Refining a nanobody against the protein component of bacterial ribonuclease P

The target, ribonuclease P protein component: MLPKANRLQKEKEFERIFNAGRWGGGAFISLKYAKNEDGGRAKIGFMVGSKVAKSAVKRNAVKRKMREVVRLLNKKGKILGGLDIIFIAKPEILGKTYHEIEEDIKFALHKAKILK

The starting nanobody, numbered sequentially like the target: QVQLVESGGGLVQAGGSLRLSCGASGTFSYILDTGWYRQASGKQRELVASIYGDISITYADSVKGRFTISRDNAKNTVYLQMNSLKPEDTAVYYCKAELFRGLELYDYWGQGTQVTVSS

Predicted complex (target, then binder):
């Protein structure tokens, strides 16, 4: 699990990022990101829609893989602070390995200049 | 409380065109997946066209090249331009939105709009 300080939790935080943020992404991951208001730690959220899988079990499995990739990147200090980020799975993510997901997340973050 | 309202259905001759609109109102953070489904009498509801995120568009094989889906995020509206209509396109067309309010995922459907294509 991500540390609590790095979790997006409030509905207004999601609304702000979607309204004011910028799009980025890779082959099967999208991201929406915006400057946070206090310049503090990155707050991070994950979204997996039913287009990816109708089963909540399968959607949660995808979400867990994405979260673990990001958790390890965050632990290594690789995610730039001062931004809040929402990761969104595309349907093409279904069936991808942990390594493939890791590489696409790193690509998306690097392209957005969020990866240190 | 989210509401989806379809408009633009009606009766049209084969070969004609219609444009469907679906407006979303209420409180929500983001519409993740939105699109159009249809149900002909006696058949199951089927996907016609959808937009997932702002980047992934899917069409049913039966409508490719004839129908175009688009969305206007500023108006929270999704459109279906239907050209070269055939009698087989006759159905009730439903708008669907899958959206997030915070961390929770919600599905909403419109009431449906009838499209009838006369031969």
């Amino acid at each position: 699990m991500l540390p609590k300080a790095n979790r997006l939790q409030k509905e207004k935080e999601f609304e702000r990022i979607f309204n004011a943020g910028r799009w980025g992404g890779g082959a099967f991951i999208s991201l929406k990101y915006a400057k946070n208001e206090d310049g503090g730690r990155a707050k991070i959220g994950f979204m997996v829609g039913s287009k990816v899988a109708k089963s909540a079990v399968k959607r949660n499995a995808v979400k867990r893989k994405m979260r673990e990739v990001v958790r390890l990147l965050n632990k290594k200090g690789k995610i730039l602070g001062g931004l809040d980020i929402i990761f969104i799975a595309k349907p093409e993510i279904l069936g991808k390995t942990y390594h493939e997901i890791e590489e696409d997340i790193k690509f998306a973050l690097h392209k957005a200049k969020i990866l240190k | 409380q989210v509401q989806l309202v379809e408009s633009g259905g009606g009766l049209v001759q084969a070969g004609g065109s219609l444009r469907l609109s679906c407006g979303a109102s209420g409180t929500f953070s983001y519409i993740l997946d939105t699109g159009w489904y249809r149900q002909a009498s006696g058949k199951q509801r089927e996907l016609v066209a959808s937009i997932y995120g702002d980047i992934s568009i899917t069409y049913a094989d039966s409508v490719k090249g004839r129908f175009t889906i688009s969305r206007d995020n500023a108006k929270n509206t999704v459109y279906l331009q239907m050209n070269s209509l055939k009698p087989e396109d006759t159905a009730v067309y439903y708008c669907k939105a899958e959206l997030f309010r915070g961390l929770e995922l919600y599905d909403y459907w419109g009431q449906g709009t009838q499209v009838t294509v006369s031969s």

Everything said here about structure and binding comes from computer predictions, not from measurements.

What happens when the nanobody's CDR1 loop takes the swap Tyr30→Arg? The variant is a poorer predicted binder. Tyrosine rests against the target's Phe18 and Trp23, whereas with arginine the nanobody cannot be placed reliably. A flexible, charged side chain probably suits this aromatic patch less well than a ring.

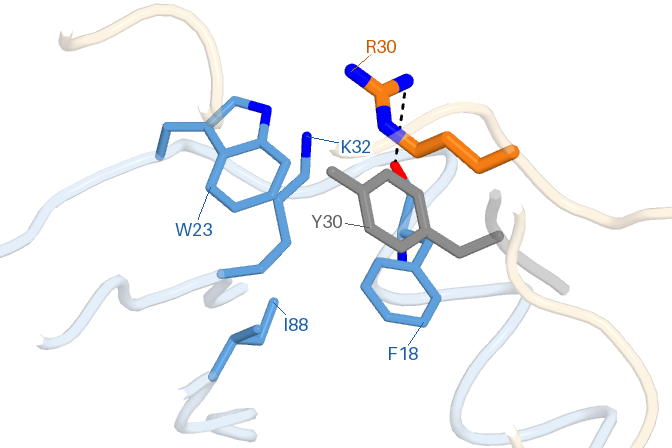
Tyr30→Arg beside target Phe18, Trp23, Lys32 and Ile88, with the old side chain gray, the new one orange and target residues blue. Dashes in these pictures mark polar contacts in a single prediction; a bond that most other predictions lack is treated as absent in the text.

How does the opposite charge, Tyr30→Asp, fare? This too is a poorer predicted binder. No dependable binding arrangement replaces tyrosine's packing against target Phe18 and Trp23, suggesting that neither charge makes up for the ring.

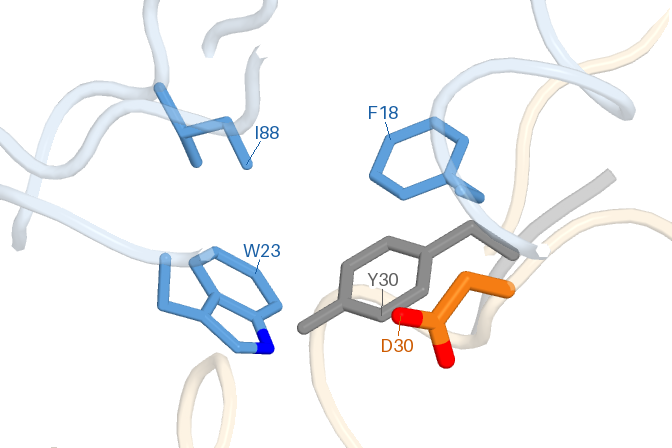
Tyr30→Asp, laid onto the earlier pose, near target Phe18, Trp23 and Ile88.

What does Asp54→Ser do in CDR2? It gives a better predicted binder, which becomes the parent sequence for further swaps. Aspartate touches target Trp23 and hydrogen-bonds to it; serine keeps only the packing. Meanwhile, target Glu11 gains contact with the nanobody's Ser29 and a hydrogen bond to its Leu103 backbone. A small, neutral residue may let the loops settle more comfortably.

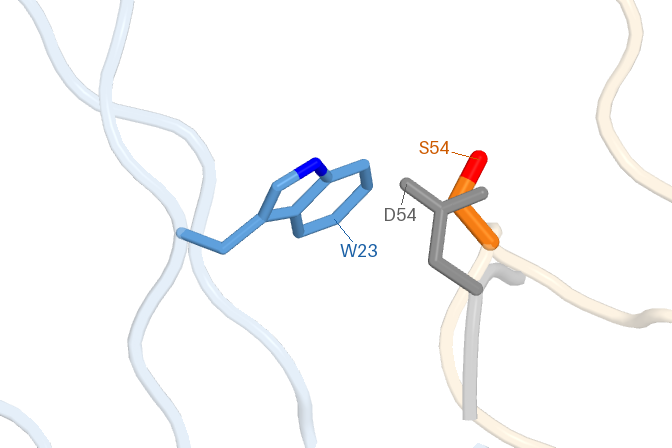
Asp54→Ser next to target Trp23.

And Tyr106→Asp, in CDR3? The result is a better predicted binder, and the swap joins the parent sequence. Tyrosine has no lasting partner, but aspartate hydrogen-bonds to target Ser50. The nanobody also shifts: its Leu32 and Tyr52 meet target Trp23, and its Tyr52 trades a hydrogen bond to the target's Gly49 backbone for one to target Ser30. Some contact with target Lys51 is lost. The new bond, the new seating or both could explain the gain.

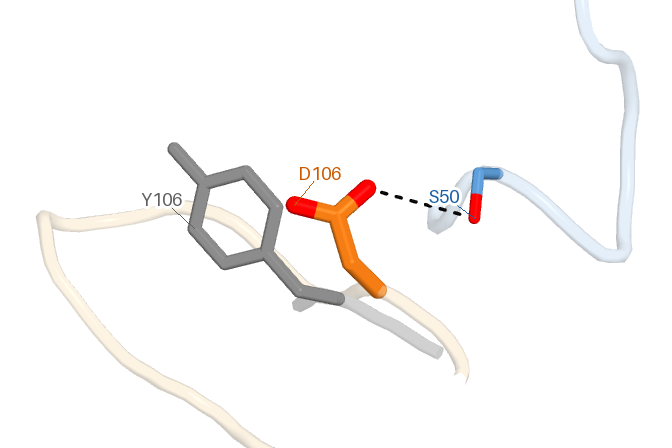
Tyr106→Asp near target Ser50, with the old binder laid onto the new pose.

Suppose Ser54→Gly, Leu99→Val and the reversal Asp106→Tyr come together? The variant is about as good a predicted binder, so the parent sequence stands. Ser54, by now hydrogen-bonded to target Trp23, gives way to a glycine that only grazes it, and position 106 loses its bond to target Ser50. Neither residue at 99 engages the target steadily. The nanobody shifts, regaining hydrogen bonds to target Lys51 and Gly49, which may offset the losses.

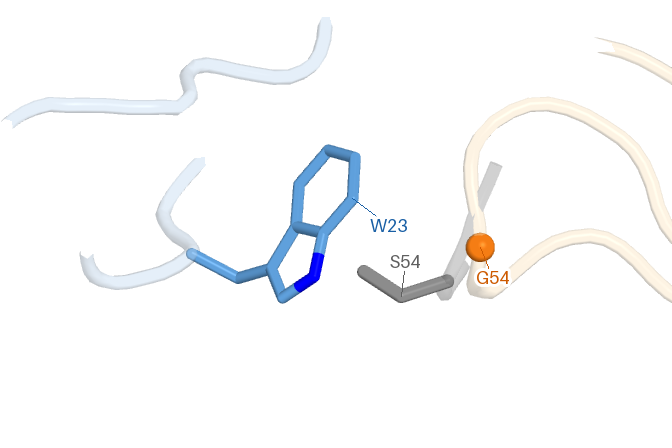
Ser54→Gly beside target Trp23, with the old binder laid onto the new pose.

What comes of combining Tyr30→Ser, Phe100→Leu and Leu103→Ile? A far poorer predicted binder, with no trustworthy placement. In the parent sequence, Tyr30 touches target Phe18, while Phe100 and Leu103 of CDR3 together cover target Glu11, Phe14, Phe18 and Met47. Disturbing this largely hydrophobic packing is the likely cause, though no single swap can be blamed.

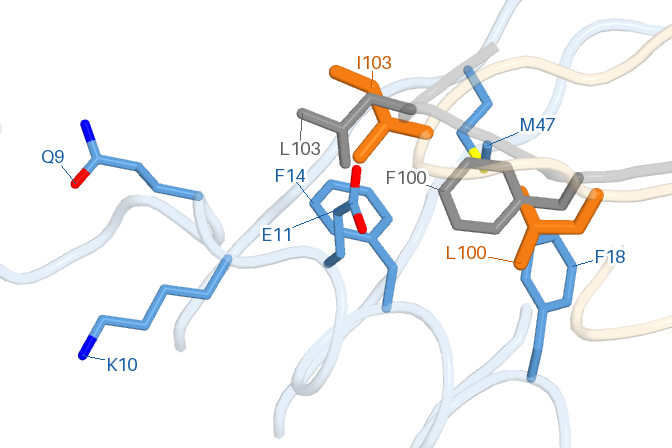
Phe100→Leu and Leu103→Ile among target Glu11, Phe14, Phe18 and Met47.

What about Phe100→Asn alone? Predicted binding is far poorer, and the model cannot seat the nanobody with any certainty. A short, polar amide presumably cannot replace the broad ring that lies against the target's Glu11, Phe14, Phe18 and Met47.

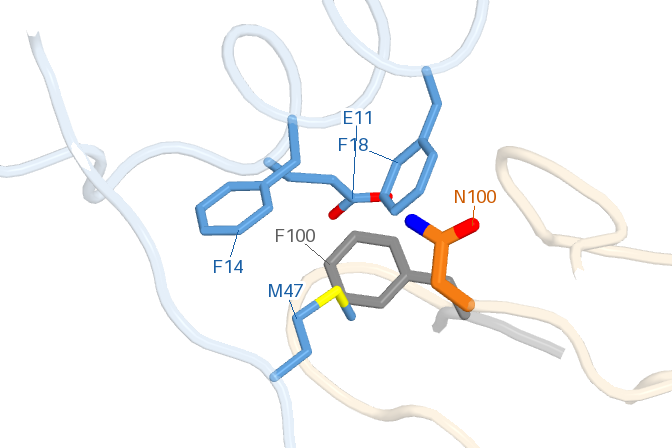
Phe100→Asn facing target Glu11, Phe14, Phe18 and Met47.

How does CDR2 respond to Gly53→Pro? The nanobody becomes a poorer predicted binder. Proline presses on target Trp23, which glycine hardly reaches, but the nanobody's Leu32 moves from that tryptophan to target Phe18, and its Tyr52 loses contacts with target Ser30 and Lys90. Proline's rigid ring seems to win its contact at its neighbours' expense.

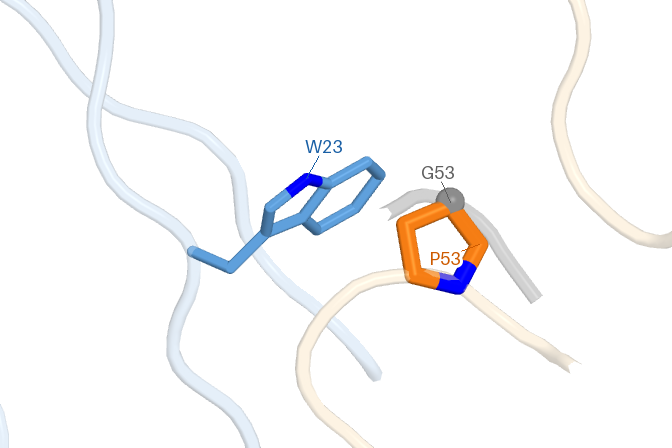
Gly53→Pro alongside target Trp23.

Does Ser29→Arg in CDR1 help or hurt? It makes a poorer predicted binder. Serine touches target Glu11 and Glu15 and hydrogen-bonds to the former; arginine forms salt bridges with both. However, the nanobody's Leu103 backbone loses its bond to target Glu11. Salt bridges may be worth less here than the hydrogen bonds they displace.

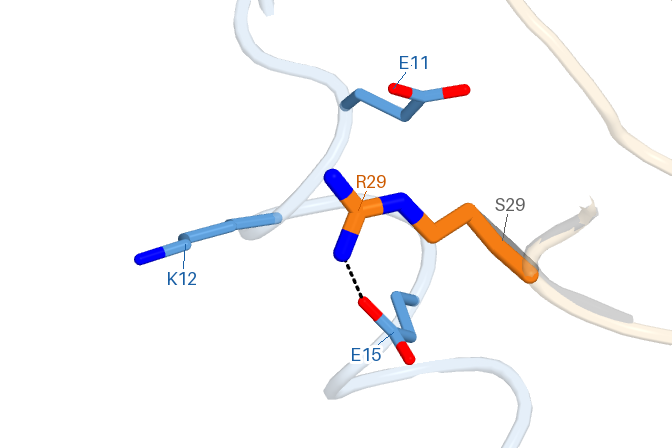
Ser29→Arg near target Glu11, Lys12 and Glu15.

What if CDR3 takes Arg101→Asn, Leu105→Val and Asp107→Glu at once? This variant is a far poorer predicted binder and finds no convincing position. The original Arg101 and Asp107 only brush the target, whereas Leu105 lies against target Met47 and Gly49 and shares a backbone hydrogen bond with target Ser50. That makes the shorter valine a suspect, but the swaps are not tested separately.

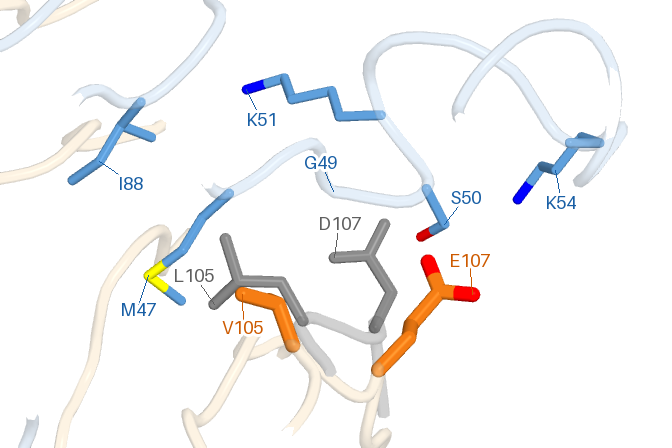
Leu105→Val and Asp107→Glu by target Met47, Gly49, Ser50 and Lys51.

What does an added hydroxyl do, in Phe100→Tyr? It yields a far poorer predicted binder. The ring still meets target Glu11, Phe14, Phe18 and Met47, but that glutamate loses its packing with the nanobody's Ser29 and its bond to the nanobody's Leu103. These changes hardly explain so large a drop; perhaps the hydroxyl is costly to bury among nonpolar neighbours.

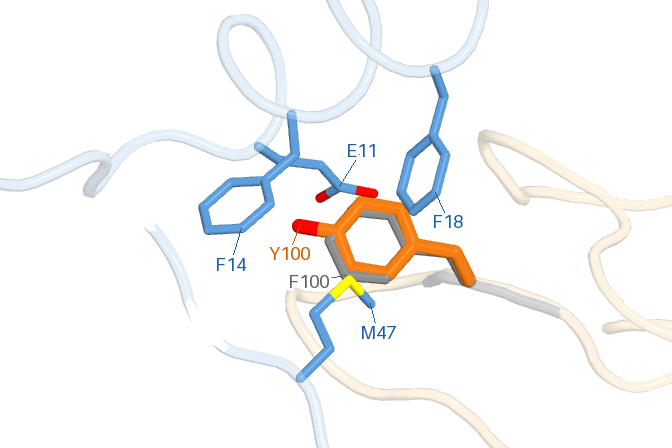
Phe100→Tyr amid target Glu11, Phe14, Phe18 and Met47.

How does Ser54→Gly behave on its own? The predicted binder is far poorer. Serine's hydrogen bond to target Trp23 disappears, and the nanobody shifts, taking its Leu32 and Tyr52 off that ring while gaining contacts with target Lys51 and Ala89. Since the same swap makes little net difference alongside Leu99→Val and Asp106→Tyr, serine's value appears to depend on the surrounding sequence.

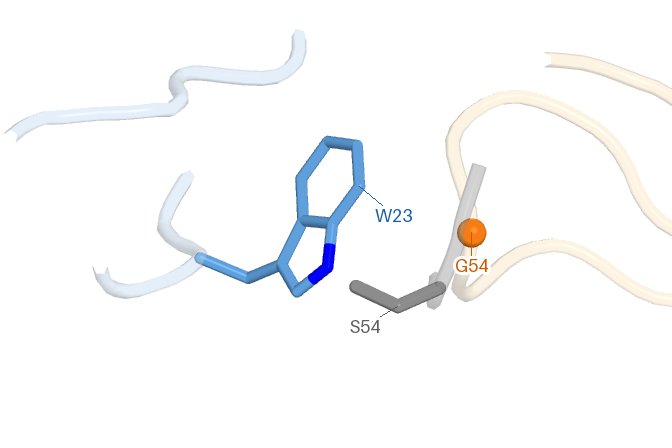
Ser54→Gly at target Trp23, with the old binder laid onto the new pose.

Where do Tyr52→Asn, Gly102→Asp and Leu103→Phe lead? To a far poorer predicted binder. Asparagine gives up tyrosine's contacts with target Trp23, Ser30 and Lys90 and merely skims target Lys51. Aspartate puts negative charge near target Glu11, where glycine's backbone made a hydrogen bond. Phenylalanine extends its packing to target Gln9 and Lys10 but loses leucine's backbone bond to that glutamate. Each could contribute.

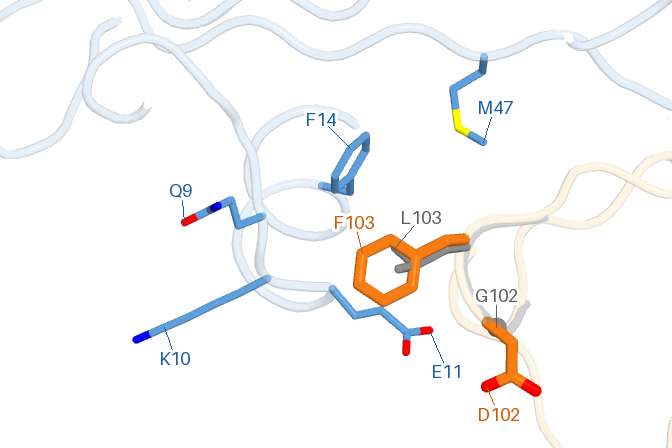
Leu103→Phe and Gly102→Asp with target Gln9, Lys10, Glu11 and Phe14.

What of a different ring, with Tyr30→His? Histidine makes for a poorer predicted binder. Like tyrosine, it leans on target Phe18, but the bond from the nanobody's Leu103 backbone to target Glu11 is lost. The smaller, more polar ring may be only a partial substitute.

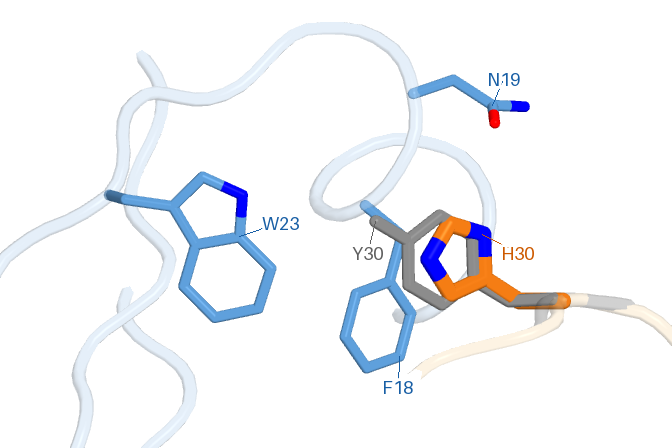
Tyr30→His beside target Phe18, Asn19 and Trp23.

What happens when Asp33→Asn removes a charge from CDR1? The variant comes out a poorer predicted binder. Aspartate's salt bridge to target Lys51 dwindles to a faint contact, and the nanobody's Tyr52 and Asp106 lose contacts with target Lys90 and Ser50, respectively. As the two side chains are similar in size, the charge is probably what matters.

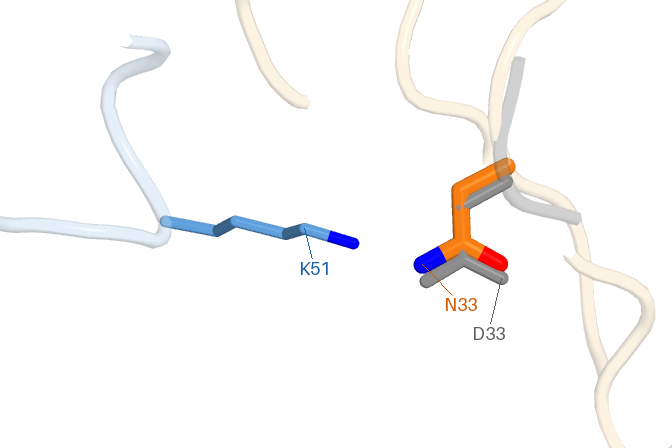
Asp33→Asn opposite target Lys51.

And if the swap is Tyr30→Asn? That gives a far poorer predicted binder. Where tyrosine sat on target Phe18, there is now no reliable complex to inspect, again suggesting that this spot favors a large aromatic ring.

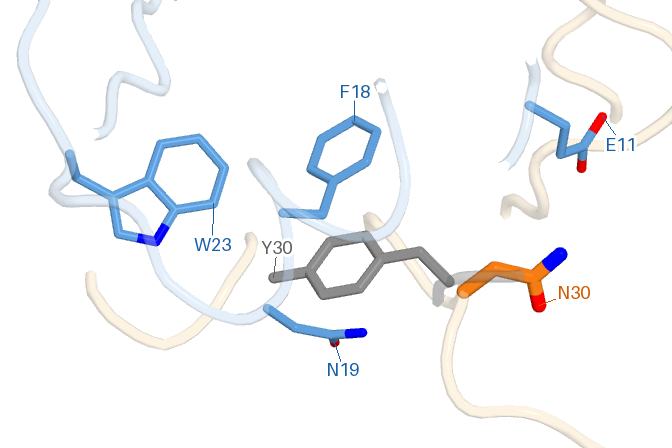
Tyr30→Asn, laid onto the earlier pose, near target Glu11, Phe18, Asn19 and Trp23.

How do Asp33→Glu, Gly102→Arg and Glu104→Arg fare together? They produce a better predicted binder, and all three enter the parent sequence. Glutamate keeps the salt bridge to target Lys51, and Arg102 keeps glycine's backbone bond to target Glu11. Position 104, previously without a steady partner, now brings positive charge near target Arg59, while the nanobody's Ser29 loses its packing against target Glu11. The contacts do not explain the gain, and no one swap can be credited.

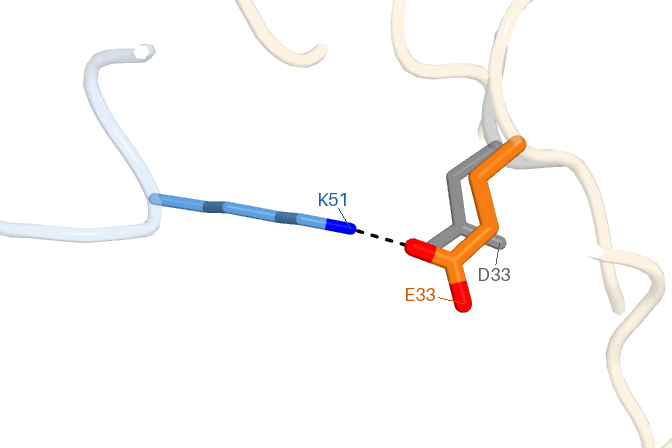
Asp33→Glu next to target Lys51.

This variant is the best overall, a far better predicted binder than the start, with a confidently modelled interface. It carries Asp33→Glu, Asp54→Ser, Gly102→Arg, Glu104→Arg and Tyr106→Asp: QVQLVESGGGLVQAGGSLRLSCGASGTFSYILETGWYRQASGKQRELVASIYGSISITYADSVKGRFTISRDNAKNTVYLQMNSLKPEDTAVYYCKAELFRRLRLDDYWGQGTQVTVSS

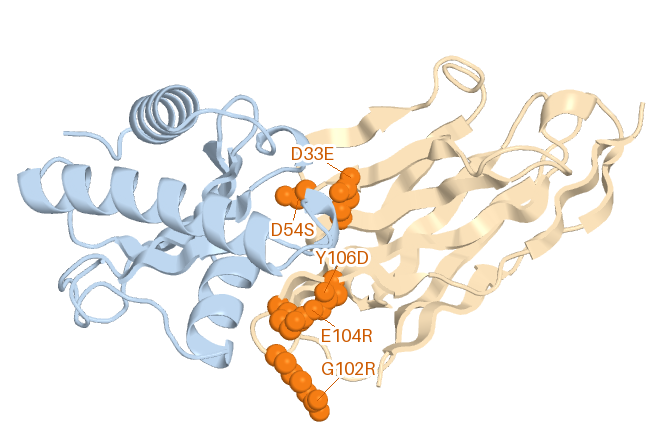
The final complex, with the target pale blue, the nanobody pale orange and side chains that differ from the start as orange spheres.

So what does this target want? The predictions favor aromatic and hydrophobic cover for its nonpolar surface: the nanobody's Phe100 against target Phe14, Phe18 and Met47, and its Tyr30 against target Phe18 and Trp23. The nanobody's Leu32, Tyr52, Leu103 and Leu105 extend that cover, though none is tested alone. Around it, the predictions favor an acid at nanobody position 33 for target Lys51, serine at 54 for target Trp23, and aspartate at 106 for target Ser50, with Ser29 and the backbone of 102 and 103 hydrogen-bonding to target Glu11.

On the nanobody, they disfavor charged or smaller polar residues at 30, added polarity at 100, proline at 53, arginine at 29, and glycine at 54 as a lone swap. A new contact, even a salt bridge, has to be weighed against the contacts it disturbs.